# Fitting a minibinder to Brachyspira flavodoxin

How can one small protein satisfy both a polar loop and an oily surface? This site on Brachyspira flavodoxin mixes loops rich in hydroxyls and backbone amides with aromatic rings and helices bearing both greasy and charged side chains. A binder must cover the nonpolar parts while replacing the water it strips from the polar ones.

Target sequence: MKYSIVYTSKSGNTEKLALAIKEAMEGKGECLQCVKTDVADYNKISDSELVFVGAGSYKGKCDEAAGKFMETLKNKKVFLFMTVGYGNNQEYYNKMLNPSKEFIDSSNNLIGSYACQGQWIEGQKKNLENALEKSITEEEKKIVQNKLANYENAIGHPNVEDLNKLKEIIKSII

Starting minibinder, 81 residues: RSLEEMEELLKDLEELLKIVREFPLPMTEEQIEYFEKIRDRLKEAIEEKENEGSLSEESEKIVQRAELLFNVVKGEYYDND

In silico complex, binder last:
Amino acid sequence: MKYSIVYTSKSGNTEKLALAIKEAMEGKGECLQCVKTDVADYNKISDSELVFVGAGSYKGKCDEAAGKFMETLKNKKVFLFMTVGYGNNQEYYNKMLNPSKEFIDSSNNLIGSYACQGQWIEGQKKNLENALEKSITEEEKKIVQNKLANYENAIGHPNVEDLNKLKEIIKSII
Amino acid sequence: RSLEEMEELLKDLEELLKIVREFPLPMTEEQIEYFEKIRDRLKEAIEEKENEGSLSEESEKIVQRAELLFNVVKGEYYDND
């Protein structure tokens, strides 16, 4: 079975998932490419029976580059993987994954999906620290403190446990 | 802060609040209601600027708080990997 892995990843969170998929697929098929969307080789996409598509989240769904790439796929087996900003909650993961599936044309067979928490970018920490310093009300302070706690919980994600869960899912569907 | 920038902030806040209401975790109901109150006060500040051409000091603070809360809350929903 020939397959491609194509993803968006600016900070490396989703790239960790892409590399874990490539590892789990070792000996189970031919990886034609494992690349970011902006350098994807569409001849290799055409030759692929299975396309793994990876994205970060943006405004409650996958980012635009991943969405546009997904719209180009026809008559493929597709697996969707995402990194998202909150963790340890399957209901949240499903709610972030589901809107992103709208980009996948009905000619494709979505064989599975996975999401896990990704570490936040450094600018978000600065925003949270600045917001805590400037908070005027107890409600604002509680909101900011809760987000700082979630930022701290996200550090190191995707971690080994996140990657192992993805690998187990991949092994179950091949 | 121009009227156009304030209207864009309001559009961004309303879009985010729609997402937050659909997926309220990790925010509590009280926290979401507070965020909605700030969105409503931003609407009042926009109306003030439209009618008077400028903002009171209190309304300027609301605009700053709305922007700050937007950037704080978006993190779990706008993971920009």
């Amino acid at each position: 079975m020939k397959y491609s892995i194509v993803y968006t990843s600016k900070s490396g969170n989703t790239e960790k998932l892409a590399l874990a998929i490539k590892e789990a697929m070792e000996g189970k098929g031919e990886c034609l490419q494992c690349v970011k969307t902006d350098v994807a080789d569409y001849n290799k996409i055409s030759d692929s029976e299975l396309v793994f598509v990876g994205a970060g989240s943006y405004k409650g769904k996958c980012d635009e580059a991943a969405g546009k790439f997904m719209e180009t796929l026809k008559n493929k087996k597709v697996f969707l993987f995402m990194t998202v900003g909150y963790g340890n909650n399957q209901e949240y993961y499903n709610k972030m994954l589901n809107p992103s599936k709208e980009f996948i044309d009905s000619s494709n067979n979505l064989i599975g999906s996975y999401a896990c928490q990704g570490q936040w970018i450094e600018g978000q920490k600065k925003n949270l620290e600045n917001a805590l310093e400037k908070s005027i009300t107890e409600e604002e302070k509680k909101i900011v403190q809760n987000k700082l706690a979630n930022y701290e919980n996200a550090i190191g994600h995707p971690n080994v446990e996140d990657l192992n869960k993805l690998k187990e899912i991949i092994k179950s569907i091949i | 802060r121009s009227l156009e920038e304030m209207e864009e902030l309001l559009k961004d806040l309303e879009e985010l609040l729609k997402i937050v209401r659909e997926f309220p975790l990790p925010m509590t109901e009280e926290q979401i209601e507070y965020f909605e109150k700030i969105r409503d006060r931003l609407k009042e500040a926009i109306e003030e600027k439209e009618n008077e051409g400028s903002l009171s000091e209190e309304s300027e603070k609301i605009v700053q708080r709305a922007e700050l809360l937007f950037n704080v809350v978006k993190g779990e929903y706008y993971d920009n990997d």

All structures and binding effects here are predicted by computation, not measured in a laboratory. Each variant is made from, and compared with, the best design so far, called the template.

## G75M

Q: How does G75M affect the binder's affinity for the target?

A: Predicted affinity increases. Glycine in the binder's third helix only grazes the target, whereas methionine rests against target W120, Q124 and L128. Its flexible, nonpolar chain plausibly fills a gap. Binder N80 also gains a backbone hydrogen bond with target S57. G75M joins the template.

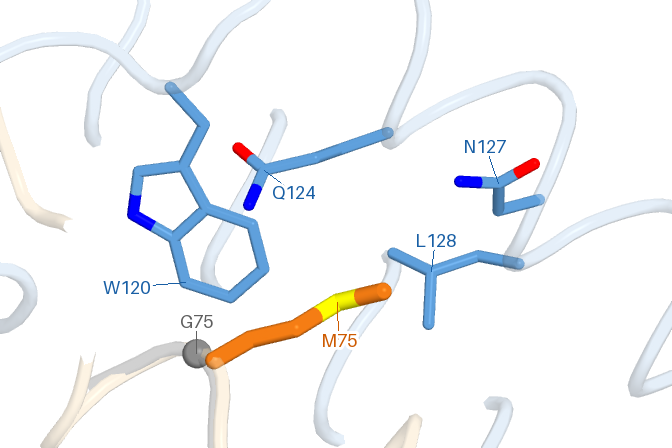
G75M, with the old residue gray, the new one orange, and target W120, Q124, N127 and L128 blue. Throughout, dashed lines are the polar contacts of just the one model drawn; the text counts only contacts that most of the models share.

## M75T + Y77T + D81N

Q: Which binds more strongly, M75T + Y77T + D81N or the template?

A: The template is predicted to, and it stays. The shorter T75 reaches target W120 but loses Q124 and L128. Binder T77 keeps its backbone bonds. Neutral N81 finds other partners but gives up aspartate's hydrogen bonds to the target backbone from S11 to T14. Either loss could matter.

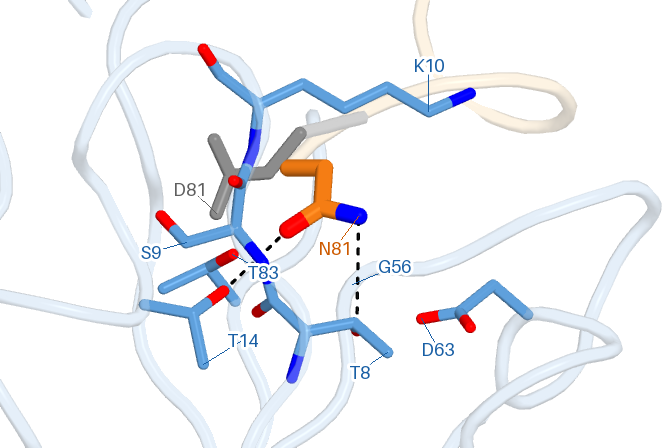
D81N beside target T8, S9, K10 and T14.

## L25G

Q: True or false: L25G weakens binding.

A: False; modelled binding strengthens. Leucine in this binder loop only skims target N89, E91 and Y92, while glycine makes a backbone hydrogen bond to target Y86. Neighbouring P26 gains contact with target Y92 and a backbone bond to N146. Glycine's freedom may let the loop settle closer. L25G is carried forward.

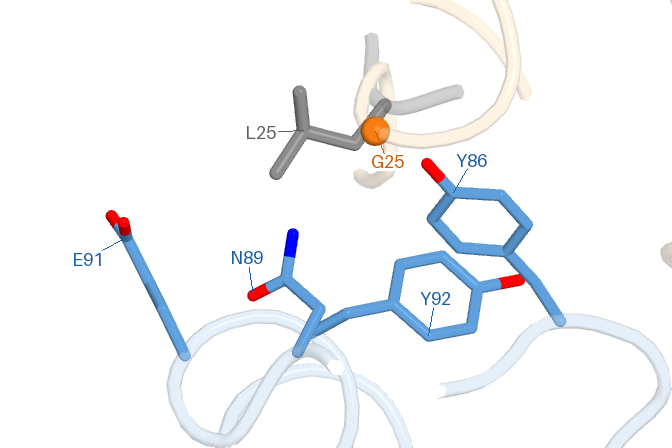
L25G near target Y86, N89, E91 and Y92.

## E22L + N80H + D81Q

Q: Does E22L + N80H + D81Q tend to improve or spoil binding?

A: It tends to spoil predicted binding and is dropped. Binder L22 finds no lasting partner, and H80 trades target V84 for W120. Longer, uncharged Q81 loses aspartate's side-chain bonds to the target's S9–T14 segment. That is a likely cost, though the swaps cannot be separated.

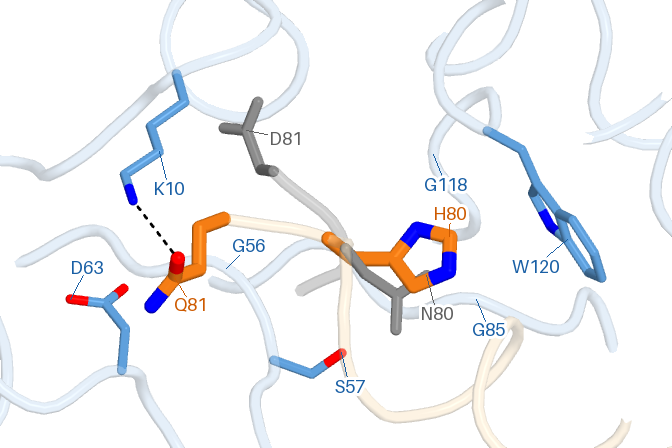
D81Q and N80H among target K10, S57, D63, G85 and W120.

## E15D + E76F + D79E

Q: Does E15D + E76F + D79E sacrifice binding strength?

A: Yes, a great deal of computed strength is lost. The shorter D15 loses the salt bridge to target K59. Binder F76 still touches target K147 and N150 but cannot reproduce glutamate's salt bridge or hydrogen bond. Binder E79 loses the backbone bond to target S57. Each may contribute, and the template stands.

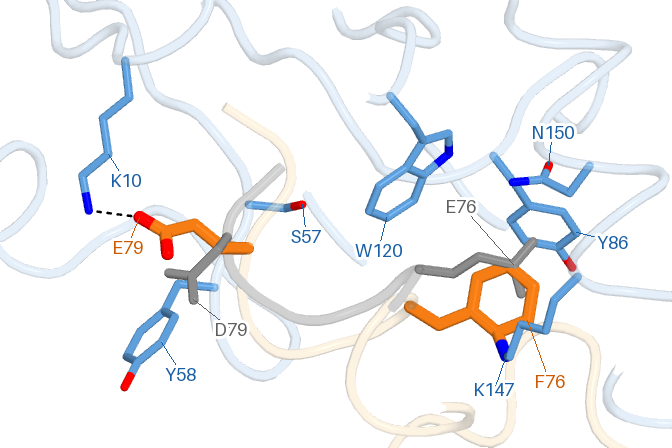
E76F and D79E with target S57, Y86, W120, K147 and N150.

## G25K + V72W + D81T

Q: Does G25K + V72W + D81T outperform the template?

A: No, it is predicted to underperform badly and is set aside. Binder K25 exchanges the bond to target Y86 for a salt bridge with E91. Bulky W72 leaves target L128 and K147 for a patch including A131 and K134. Binder T81 retains only the backbone bond with target K10. No single swap can be blamed.

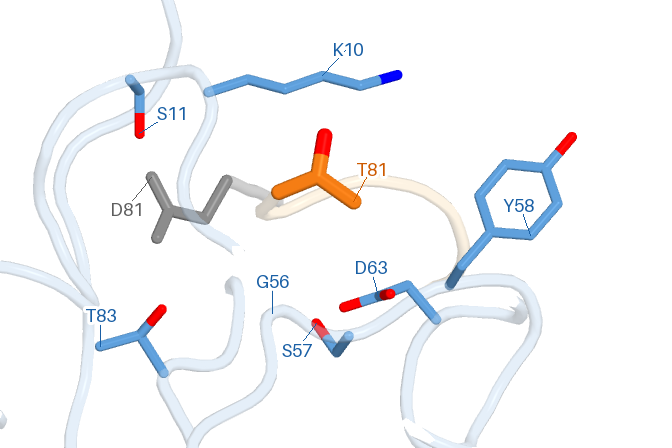
D81T near target K10, S11, G56 and S57.

## R65S

Q: What does R65S do to affinity?

A: It has no discernible predicted effect. Arginine in the third helix touches target I136 and forms a salt bridge with E140; serine hydrogen-bonds to E140 instead. The charge pair seems dispensable, perhaps because water competes for it. The template keeps arginine.

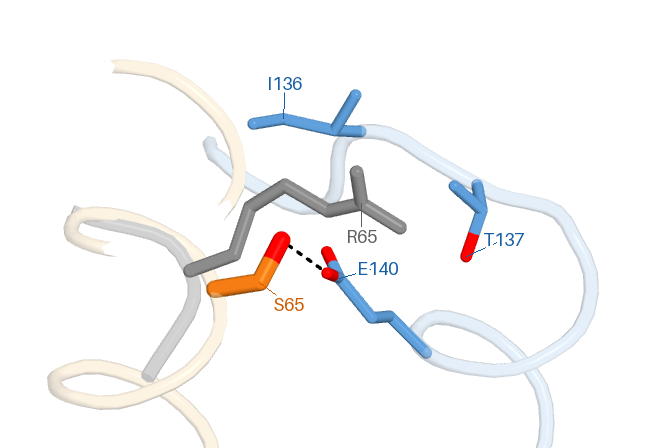
R65S beside target I136, T137 and E140.

## E7K

Q: Rank E7K against the template: which binds more strongly?

A: Neither; the predictions look equivalent. Position 7, in the binder's first helix, has no persistent target contact with either side chain, so the reversed charge probably has little to act on. The swap is not kept.

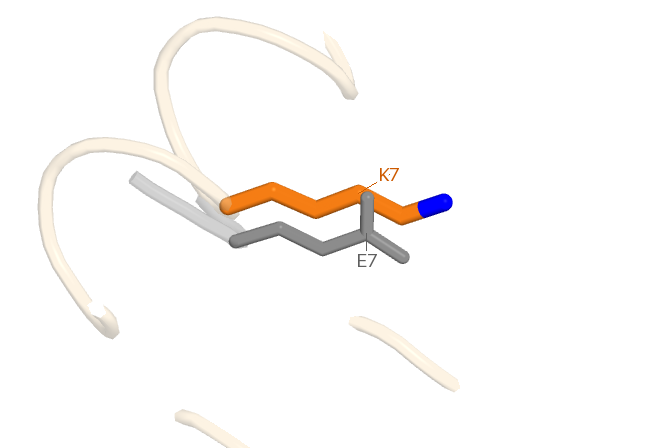
E7K, with no target residue close enough to draw.

## P26M + R65N + N80K

Q: True or false: P26M + R65N + N80K makes a weaker binder.

A: True, it is expected to be weaker, and the template remains. Binder M26 trades target Y92 for N150, and N65 replaces the salt bridge to target E140 with a hydrogen bond. Binder K80 loses the backbone bond to target S57 and contact with V84. Since position 65 tolerates serine, the two loop swaps are likelier causes.

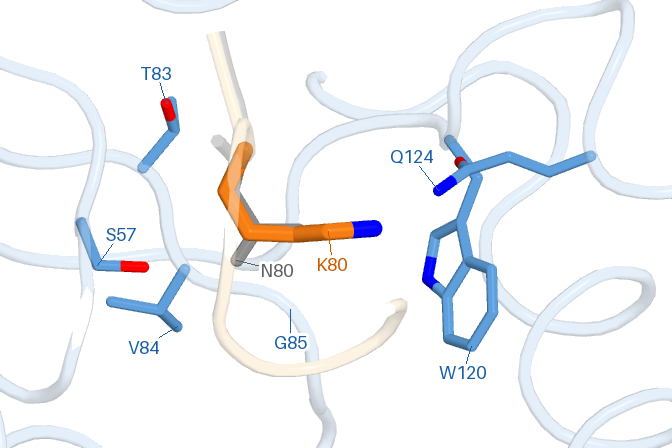
N80K among target S57, T83, V84 and G85.

## Y77D

Q: Could you say whether Y77D improves or spoils binding?

A: It severely spoils modelled binding and is discarded. Tyrosine, ending the third helix, pairs its backbone with target K59. Aspartate instead bonds to target K147 and N150, the partners of binder E76 in the template. Binder F23, G25 and P26 also lose contacts. The helix end appears to shift, probably costing more than the new salt bridge returns.

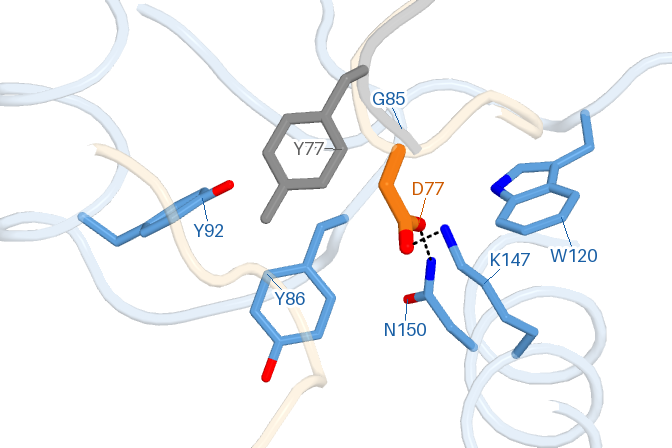
Y77D with target Y86, W120, K147 and N150.

## G25L + P26V + Q31I

Q: Does G25L + P26V + Q31I give up binding strength?

A: Yes, predicted strength falls, so the template holds. Binder L25 touches target Y92 but lacks the backbone bond to Y86, and binder V26 loses target Y92. Binder I31 adds contact with target E139. Undoing the helpful glycine swap plausibly explains part of the decline.

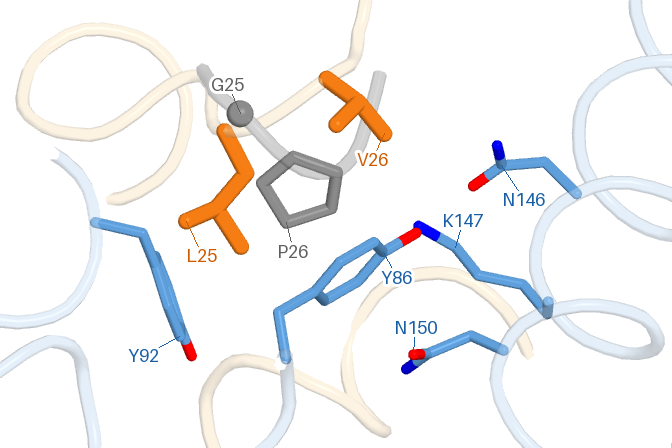
P26V and G25L near target Y86, Y92 and N146.

## S2T + E7K + F23A

Q: Is it fair to say S2T + E7K + F23A outperforms the template?

A: No, computed performance is on par, and nothing is carried forward. Binder positions 2 and 7 stay off the interface. Binder A23 keeps target Y92 and K95 while losing G60, M96 and P99. The phenylalanine ring apparently adds little despite its broad footprint.

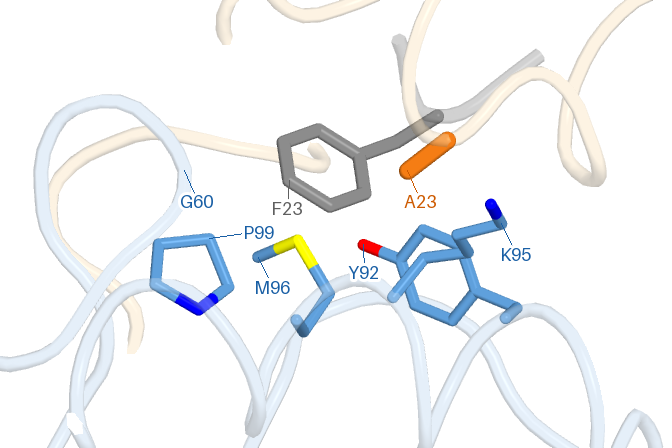
F23A beside target G60, Y92, K95, M96 and P99.

## P26F

Q: What is the effect of P26F on affinity?

A: Predicted affinity drops sharply, so proline stays. Phenylalanine keeps target Y86 and the backbone bond to N146 but exchanges Y92 for N150, while binder F23 shifts toward target N89 and E91. These contacts hardly explain so large a fall. Proline's ring may hold the loop in a useful shape, consistent with the poorer variants containing M26 or V26.

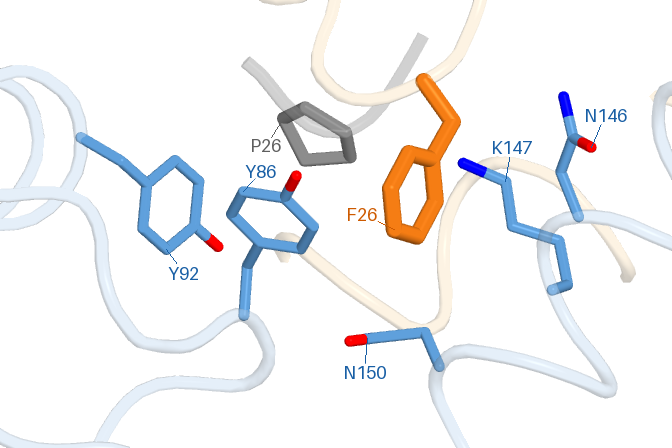
P26F among target Y86, Y92, N146 and N150.

## S54E

Q: Which holds the target more tightly, S54E or the template?

A: Neither; their modelled binding is alike. Serine and glutamate both lack a stable target partner at this binder loop position, which likely explains the indifference. The template is unchanged.

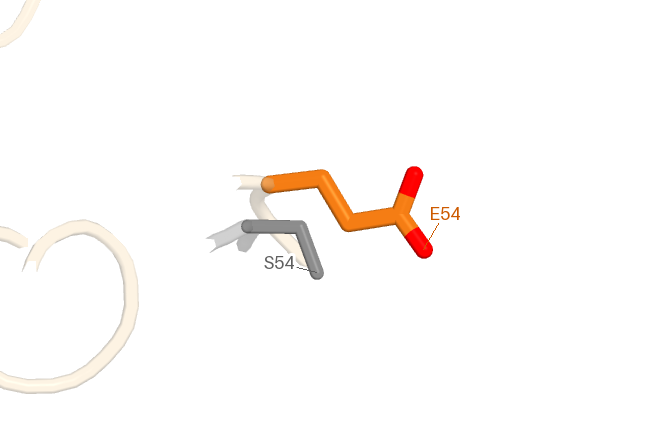
S54E, with no target residue near enough to show.

## F23P + F35T + R65S

Q: True or false: F23P + F35T + R65S weakens binding.

A: False; it is predicted to bind more strongly and becomes the template. Binder P23 gives up phenylalanine's contacts and merely brushes target K95. Binder T35 comes lightly against target I143, and S65 hydrogen-bonds to target E140 in place of the salt bridge. Binder I19 and E22 gain backbone bonds to target K95, although G25 loses its bond to target Y86. R65S alone is neutral; proline may reshape the loop favorably, but no variant isolates it.

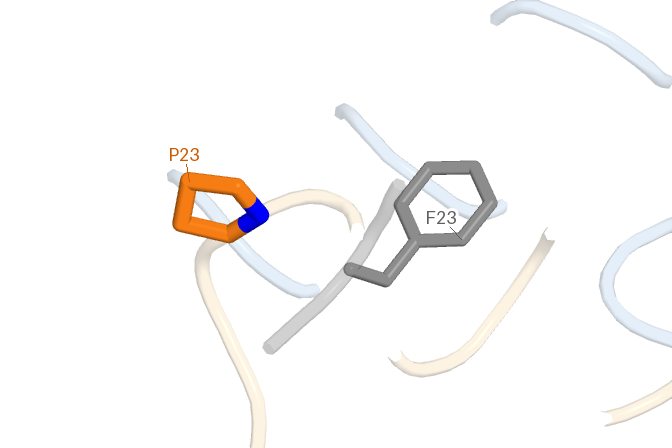
F23P, with the old binder laid onto the new pose and no target residue close enough to draw.

## What this target wants

The best design carries F23P + L25G + F35T + R65S + G75M. Its interface is confidently modelled, and its predicted binding is far better than the starting design's.

Final sequence: RSLEEMEELLKDLEELLKIVREPPGPMTEEQIEYTEKIRDRLKEAIEEKENEGSLSEESEKIVQSAELLFNVVKMEYYDND

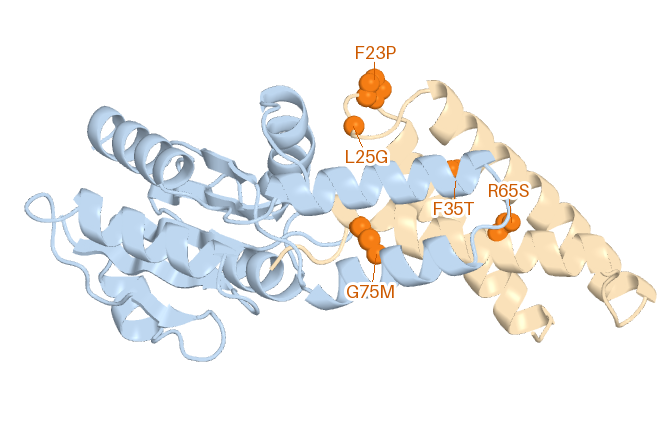
The final complex, with the target pale blue, the binder pale orange and side chains that differ from the start as orange spheres.

The predictions favor an interface carried by the binder's third helix and tail. Methionine at 75 covers target W120 and L128, and tyrosine at 77 lies against target Y92 and M96. Aspartate at 81 suits the amides and hydroxyls of target S9–T14. Glutamates at 15 and 76 reach target K59 and K147, compact V72 meets target L128, and D79 and N80 pair with the backbone of target S57. Support for these positions, apart from 75 and 77, comes from combined swaps.

In the loop after the binder's first helix, the predictions favor flexible glycine at 25 beside rigid proline at 26. Binder positions 2, 7, 23, 54 and 65 tolerate the swaps tried. The changes to avoid are aspartate at 77, larger side chains at 25 or 26 and, less certainly, removing the charge at 76 or 81.